Biochemist: The target is a cystatin domain-containing protein from Triticeae, possibly just one domain of it: GKKWMGEEVMLAFEKYKEGKSQFKDVVDYGLDELQHQCFSMESDDHTFHHFNFTVKMKKSDGDWSSTPYFAEVKEIYGRKYYSCYELSSYDDGHCNACKN

The starting design is a 71-residue minibinder: QKFKITADEAEDFIVGMKLLMKILKEMGYNLPVVIGNQDEDGNFDLYVAESMTKKDVEKVIELGRELKALQ

Here is the predicted structure of the unmutated complex.
């Protein structure tokens, strides 16, 4: 259900957030909305979850804001791989996926 | 083949289908699955191989439910 998938997407986001200076002054955050999700099973040992979601964040001297992200949780031979990226940064043309 | 399933059925289907795919792989078969396109009611589209009937999907969901109950 939604609870299970919500845990996976936020784990992916937390791994993405870790160690990045752009999040240094974030004091609180959480899942805002899970907009879309897709699950693909190529085999019992090759699965892919894709999520379009928003994360609400509060900085130490600011109000809450919400930012859209994409995440993938990939499981290959029992090992999970997490990736996550901000969708609005792709609109700025700095991300290879956004540049065509 | 495309079927409409609930979110709970999707979760159960994934668990059951994972076991079925493991068994089928031993026989040299692969039946890939996609679940997506969640609608306003929270239901999903389930895309499966043409050989899978609605009855097959229902059995896989039941299998997943039973497997979860063993945990």
């Amino acid at each position: 259900g939604k609870k299970w998938m919500g845990e996976e997407v936020m784990l992916a986001f937390e791994k993405y957030k870790e160690g990045k200076s752009q999040f240094k002054d974030v004091v609180d955050y959480g899942l805002d909305e899970l907009q879309h999700q897709c699950f693909s099973m190529e085999s019992d040992d090759h699965t892919f979850h894709h999520f379009n979601f928003t994360v609400k964040m509060k900085k130490s001297d600011g109000d809450w804001s919400s930012t859209p992200y994409f995440a993938e949780v990939k499981e290959i031979y029992g090992r999970k791989y997490y990736s996550c990226y901000e969708l609005s940064s792709y609109d700025d043309g700095h991300c290879n996926a956004c540049k065509n | 083949q495309k079927f409409k399933i609930t979110a709970d059925e999707a979760e159960d289907f994934i668990v059951g289908m994972k076991l079925l795919m493991k068994i089928l792989k031993e026989m040299g078969y692969n039946l890939p699955v996609v679940i997506g396109n969640q609608d306003e009611d929270g239901n999903f589209d389930l895309y499966v191989a043409e050989s899978m009937t609605k009855k097959d999907v229902e059995k896989v969901i039941e299998l997943g439910r039973e497997l979860k109950a063993l945990q």

How does it sit?

Structural biologist: The structures and the effect of every edit are computed, not measured. The binder's second strand and the loop before it pair with a target strand at Phe39 and Met41. The binder's first helix covers those two side chains and offers lysines to target Asp44, Asp45 and Glu75. From the third strand, binder Phe44 rests on target Gln37.

Biochemist: The first mutant has p.Glu11Gln and p.Ile14Ser in that helix. Glu11 hydrogen-bonds to the backbone of target Gly1, and Ile14 lies against target Phe39 and Met41.

Structural biologist: It ranks far lower, and the prediction finds no reliable placement. Small, polar serine probably covers that greasy patch poorly, though the lost charge may also matter.

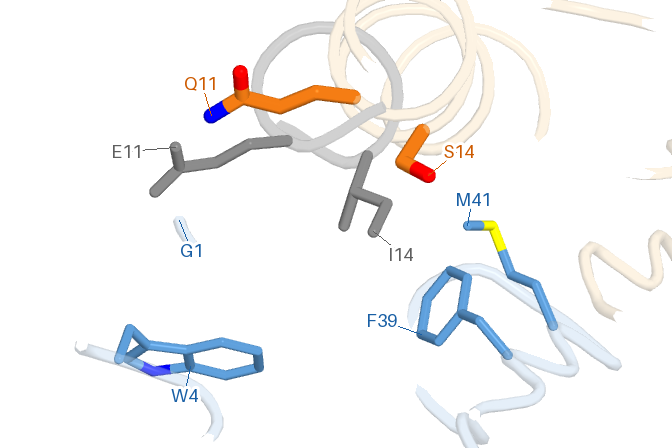
Edits p.Glu11Gln and p.Ile14Ser near target Gly1, Phe39 and Met41, with old side chains gray, new ones orange and target residues blue. Each close-up shows one of several predicted models, with close polar atoms joined by dashes; the text counts only contacts that most of the models share.

Biochemist: What about p.Lys25Arg with p.Phe44Tyr? Lys25 forms salt bridges with target Asp44 and Asp45, and Phe44 touches target Gln37.

Structural biologist: Far lower. Arginine keeps both bridges, while tyrosine meets target Met5 instead and the second strand picks up contacts. That rearrangement may be the cost.

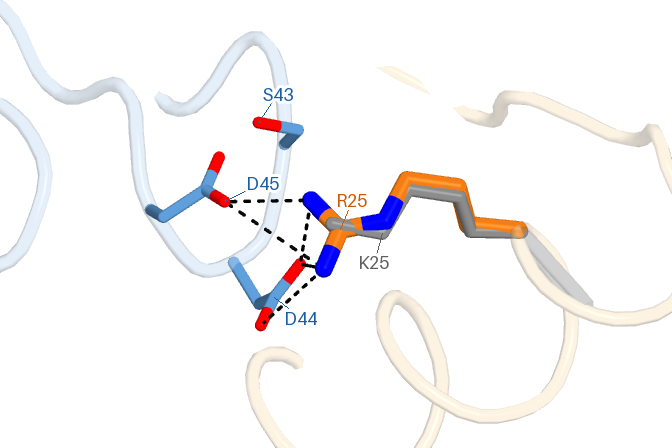
Edit p.Lys25Arg beside target Asp44 and Asp45.

Biochemist: Then p.Glu11Val and p.Val34Ile? Glu11 has its bond to target Gly1, and Val34 only grazes target Cys38, Phe39 and Ser40.

Structural biologist: This ranks lower. Isoleucine reaches target Ser40 and Ala97, but Val11 has no lasting partner, and binder Asn30 releases target Glu42. The lost hydrogen bonds may outweigh the added packing.

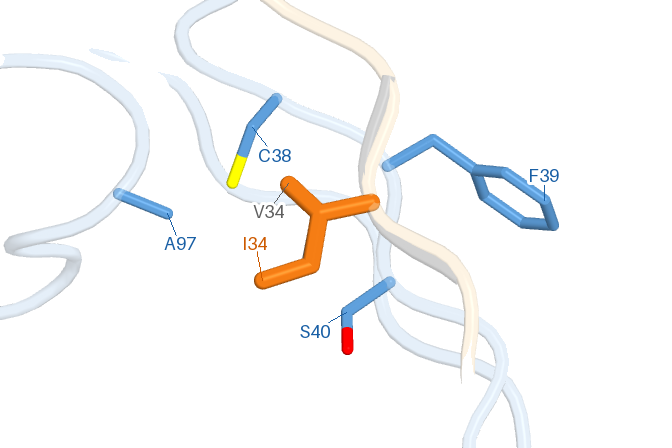
Edit p.Val34Ile near target Ser40 and Ala97.

Biochemist: Suppose p.Lys25Arg comes with p.Asn30Asp, altering the lysine at the aspartates and the loop residue bonded to target Glu42's backbone.

Structural biologist: The rank holds about level. Arginine bridges only to target Asp44, and Asp30 makes no stable contact. The loop bond looks dispensable, and tyrosine becomes the likelier cause of the earlier drop.

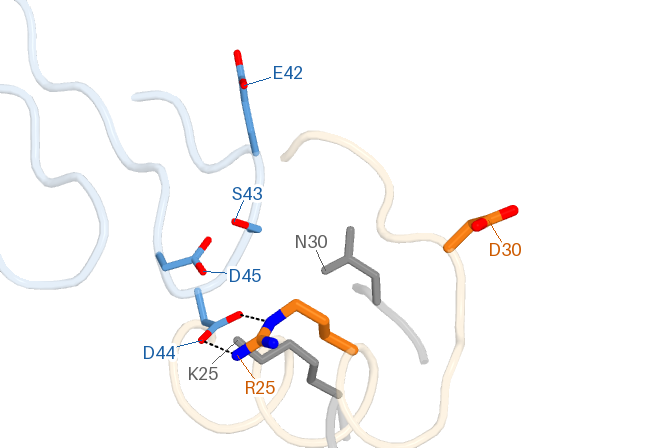
Edits p.Lys25Arg and p.Asn30Asp by target Glu42, Asp44 and Asp45.

Biochemist: And p.Met21Glu with p.Ile35Gly? Met21 nestles against target Met41, Ser43 and Asp44, while Ile35 contacts and backbone-pairs with target Phe39.

Structural biologist: It ranks lower, and the binder shifts. Glu21 sits near target Asp45, which likely repels it, glycine hardly reaches Phe39, and binder Lys22 and Lys25 lose target Asp44.

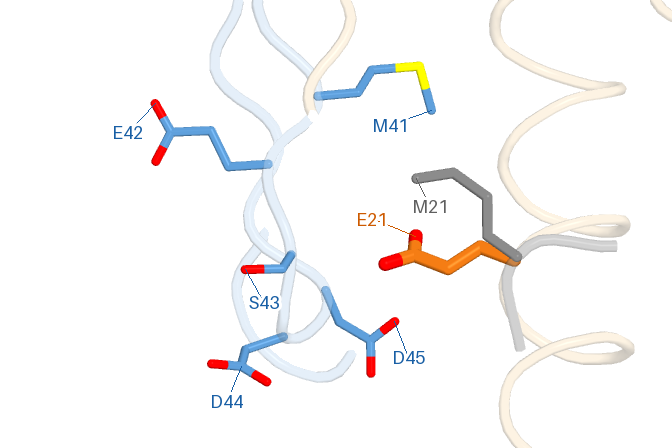
Edit p.Met21Glu near target Met41, Asp44 and Asp45.

Biochemist: Next come p.Ile35Thr and p.Asn37Asp in the second strand. Ile35 pairs with target Phe39, and Asn37 just brushes target Gln37.

Structural biologist: This ranks higher and becomes the working design. Thr35 rests on target Ser40, while Asp37 hydrogen-bonds to target His36 and touches Cys38. The pairing slips by one residue, so binder Val34 and Gly36 now bond to target Met41 and Phe39. That register, anchored at the histidine, may explain the gain.

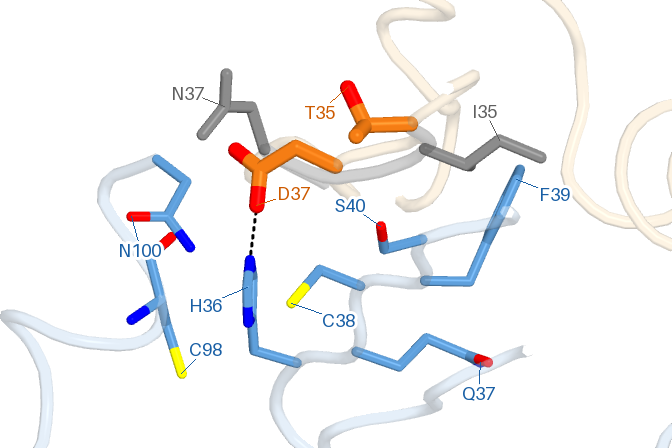
Edits p.Ile35Thr and p.Asn37Asp along target His36, Cys38, Phe39 and Ser40.

Biochemist: From there, what of p.Thr35Val and p.Asp37Glu, replacing those contacts with target Ser40, His36 and Cys38?

Structural biologist: The mutant falls far lower. Glutamate touches the histidine without a hydrogen bond, and Val35 pairs with target Phe39, suggesting the old register returns. Aspartate's shorter reach may matter.

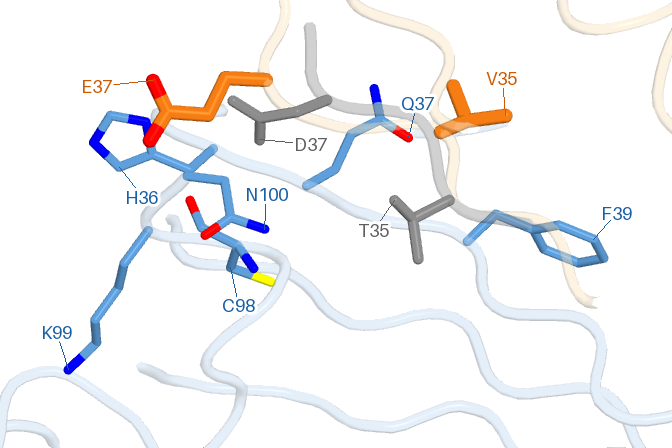
Edits p.Thr35Val and p.Asp37Glu near target His36 and Phe39.

Biochemist: How about p.Gln38Ala with p.Phe44Tyr? Gln38 hydrogen-bonds to target His36 and Gln37, and Phe44 now touches target Gln37 and Phe39.

Structural biologist: That ranks far lower. Alanine keeps the backbone pairing and tyrosine bonds to target Gln37, but their links to His36 and Phe39 go, as does binder Asp37's histidine bond. This end of the interface seems to loosen.

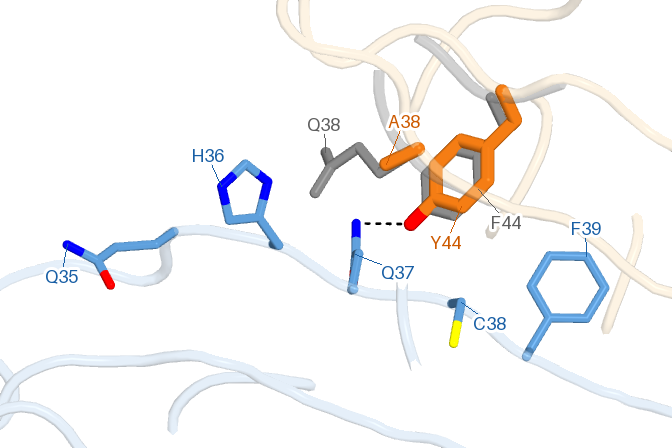
Edits p.Gln38Ala and p.Phe44Tyr around target His36, Gln37 and Phe39.

Biochemist: And p.Thr35Ile with p.Gly36Leu? Thr35 lies on target Ser40, and Gly36 backbone-pairs with target Phe39.

Structural biologist: Little changes in rank. Isoleucine only skims the target. Leucine keeps the pairing and covers Phe39, but binder Phe44 and Leu46 lose that ring, so it probably trades one contact for others.

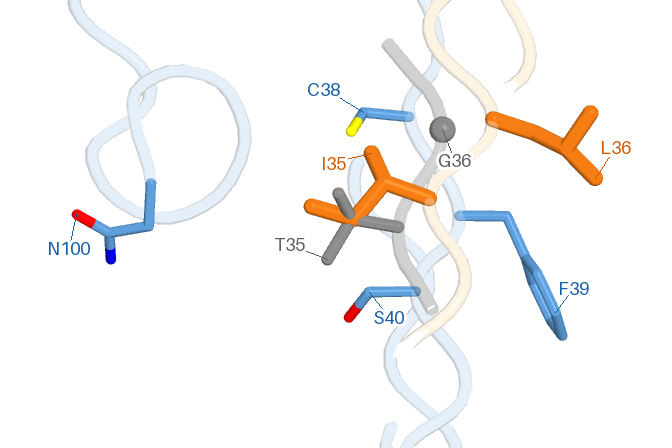
Edits p.Thr35Ile and p.Gly36Leu beside target Phe39 and Ser40.

Biochemist: Take p.Lys22Ile and p.Phe44Asn. Lys22 leans on target Asp44, and Phe44 on target Gln37 and Phe39.

Structural biologist: It ranks far lower. Isoleucine still touches the aspartate, but asparagine holds on to nothing, presumably being too short and polar to replace the ring.

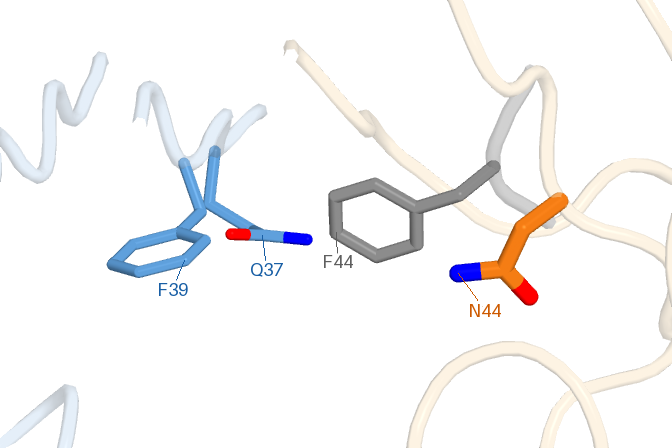
Edit p.Phe44Asn near target Gln37 and Phe39.

Biochemist: What about p.Ile14Val and p.Met21Arg? Both old residues touch target Met41, with Ile14 also on Phe39 and Met21 on Ser43 and Asp44.

Structural biologist: They rank about even with the working design. Valine keeps both partners and adds target Trp4. Arginine retains Met41 and bonds to target Glu42's backbone, but binder Lys22 and Lys25 lose Asp44. Gains and losses apparently cancel.

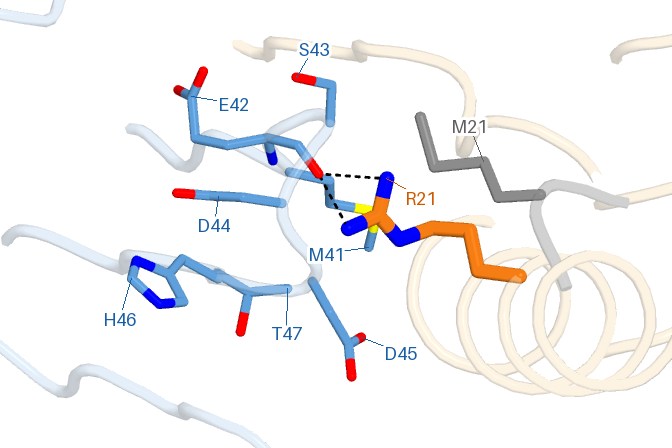
Edit p.Met21Arg by target Met41, Glu42 and Asp44.

Biochemist: Now p.Lys18Phe with p.Lys22Tyr. Lys18 touches target Met41 and forms a salt bridge with Glu75, and Lys22 meets target Asp44.

Structural biologist: The pair ranks lower. Both rings lie against Asp44, and the bridge is gone. This acidic surface probably prefers positive charge.

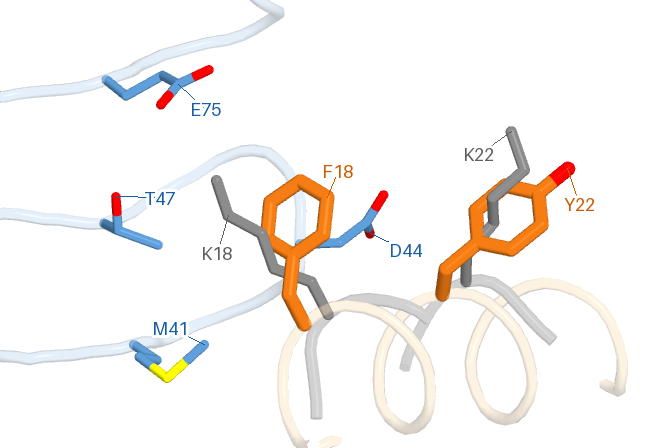
Edits p.Lys18Phe and p.Lys22Tyr near target Asp44 and Glu75.

Biochemist: And p.Lys22Tyr with p.Phe44His, changing the residue at target Asp44 and the one at Gln37 and Phe39?

Structural biologist: Far lower. Tyrosine keeps the aspartate contact, but histidine reaches only Gln37, and binder Gln38 loses its bond to target His36. The more polar ring may be a poor partner for Phe39.

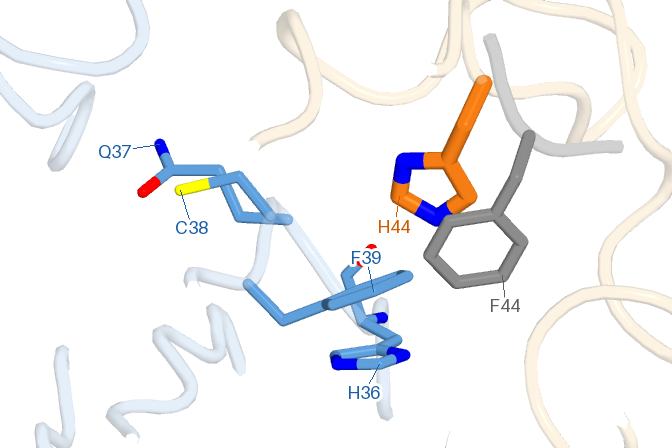
Edit p.Phe44His near target Gln37 and Phe39.

Biochemist: How does p.Gln38Met fare with p.Phe44Tyr? Both old residues touch target Gln37, with Gln38 also bonded to His36 and Phe44 against Phe39.

Structural biologist: It ranks roughly the same. Methionine keeps the backbone bonds and lies along target His36 and Gln37, and tyrosine bonds to Gln37 while retaining Phe39. Tyrosine thus seems tolerable when these neighboring contacts survive.

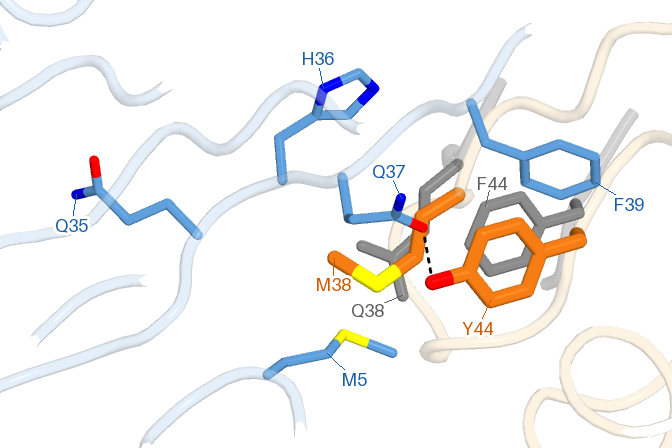
Edits p.Gln38Met and p.Phe44Tyr by target His36, Gln37 and Phe39.

Biochemist: Consider p.Gly36Phe and p.Phe44His. Gly36 pairs with target Phe39, whose side chain Phe44 touches, along with Gln37.

Structural biologist: That mutant ranks far lower. Phe36 keeps the pairing and meets the target ring, but binder His44 and Leu46 do not reach it. Histidine's new bond to target Gln37 apparently cannot compensate.

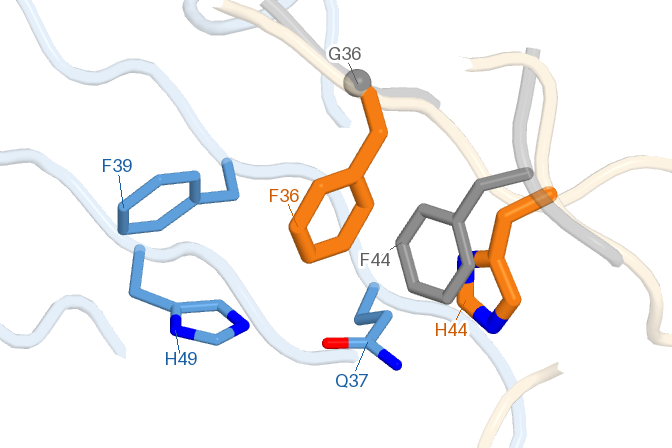
Edits p.Gly36Phe and p.Phe44His around target Gln37 and Phe39.

Biochemist: What of p.Ile14Arg and p.Gln38Asn? Ile14 covers target Phe39 and Met41, and Gln38 bonds to target His36 and Gln37.

Structural biologist: It comes out lower. Arginine keeps those contacts and bonds to target His49, and asparagine still holds Gln37. However, binder residues 37 and 38 both lose their hydrogen bonds to His36, a plausible cause.

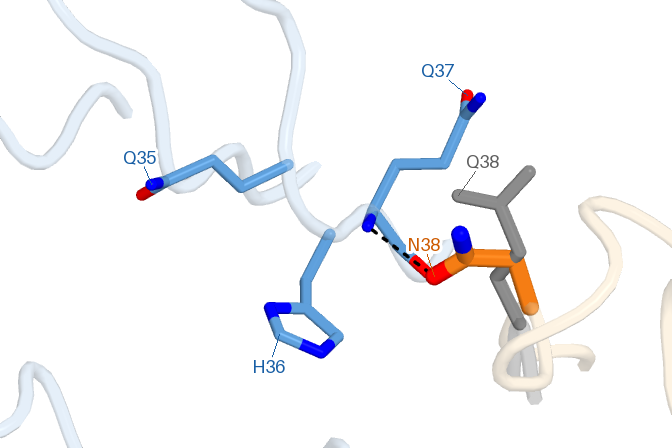
Edit p.Gln38Asn beside target His36 and Gln37.

Biochemist: Then p.Phe44Leu with p.Lys68Leu? Phe44 sits on target Gln37 and Phe39, while Lys68, in the second helix, has no regular partner.

Structural biologist: This ranks far higher and becomes the working design. Leu44 keeps both contacts, Leu68 settles against target Trp4, and binder Glu11 gains hydrogen bonds to Trp4 and Met5. A nonpolar seat for the tryptophan plausibly secures the target's N-terminal segment, though neither edit is seen alone.

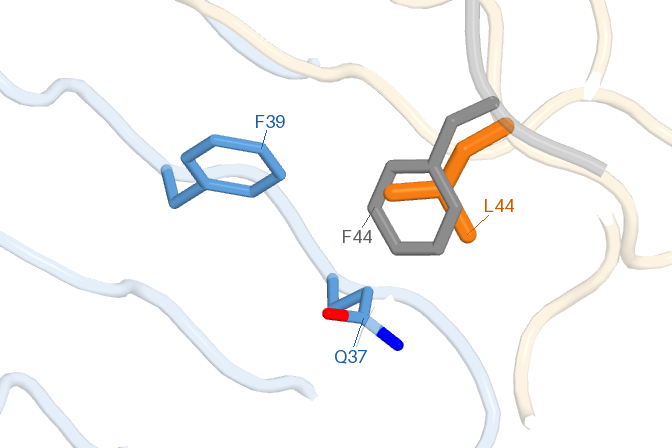
Edit p.Phe44Leu against target Gln37 and Phe39.

Biochemist: And p.Met21Asn with p.Leu68Trp? Met21 contacts target Met41, Ser43 and Asp44, and Leu68 contacts target Trp4.

Structural biologist: The rank is far lower. Trp68 still meets Trp4, but asparagine scarcely reaches Met41, and binder Glu11, Ile14 and Lys18 each lose a contact. Either the shortened side chain or the bulky ring could unsettle the first helix.

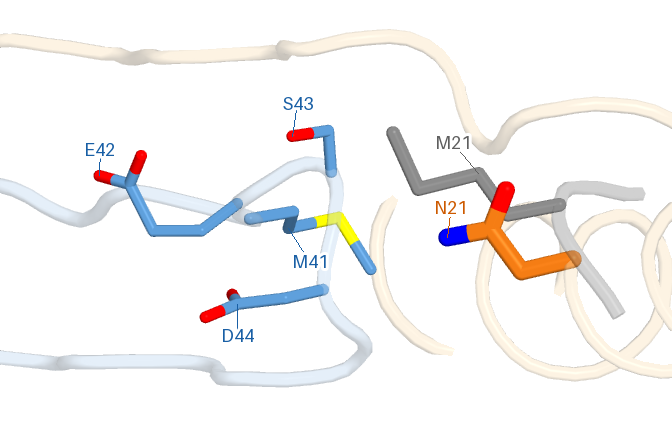
Edit p.Met21Asn near target Met41, Ser43 and Asp44.

Biochemist: Which design is best overall?

Structural biologist: The one carrying p.Ile35Thr, p.Asn37Asp, p.Phe44Leu and p.Lys68Leu, which ranks far higher than the start and has a confidently predicted interface: QKFKITADEAEDFIVGMKLLMKILKEMGYNLPVVTGDQDEDGNLDLYVAESMTKKDVEKVIELGRELLALQ

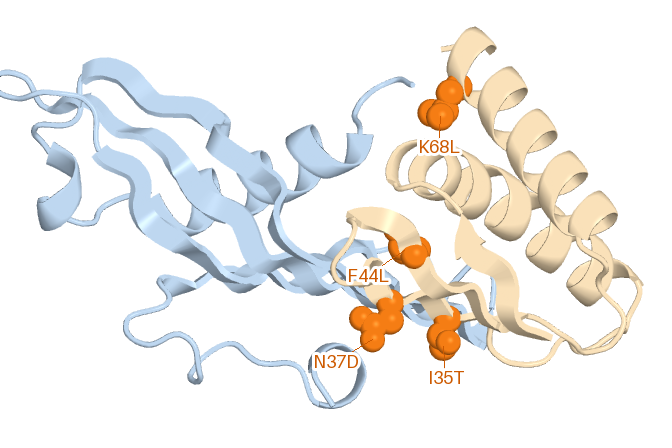
The final complex, with the target pale blue, the binder pale orange and side chains that differ from the start as orange spheres.

Biochemist: So what does this target want from a binder?

Structural biologist: The predictions favor a strand whose residues 34, 36 and 38 pair with target Met41, Phe39 and Gln37, with aspartate at binder 37 bonding to target His36 and a long side chain at 38. They favor nonpolar cover for target Phe39 and Met41 from binder 14, 21 and 44, and leucine at 68 beside target Trp4, with binder Glu11 holding the nearby backbone. Positive charges at binder 18 and 25 suit target Glu75, Asp44 and Asp45.

Since the edits come in pairs, the warnings are tentative. The predictions disfavor serine at binder 14, glutamate or asparagine at 21, aromatic rings replacing lysines 18 and 22, asparagine or histidine at 44, and changes that cost the hydrogen bonds to target His36.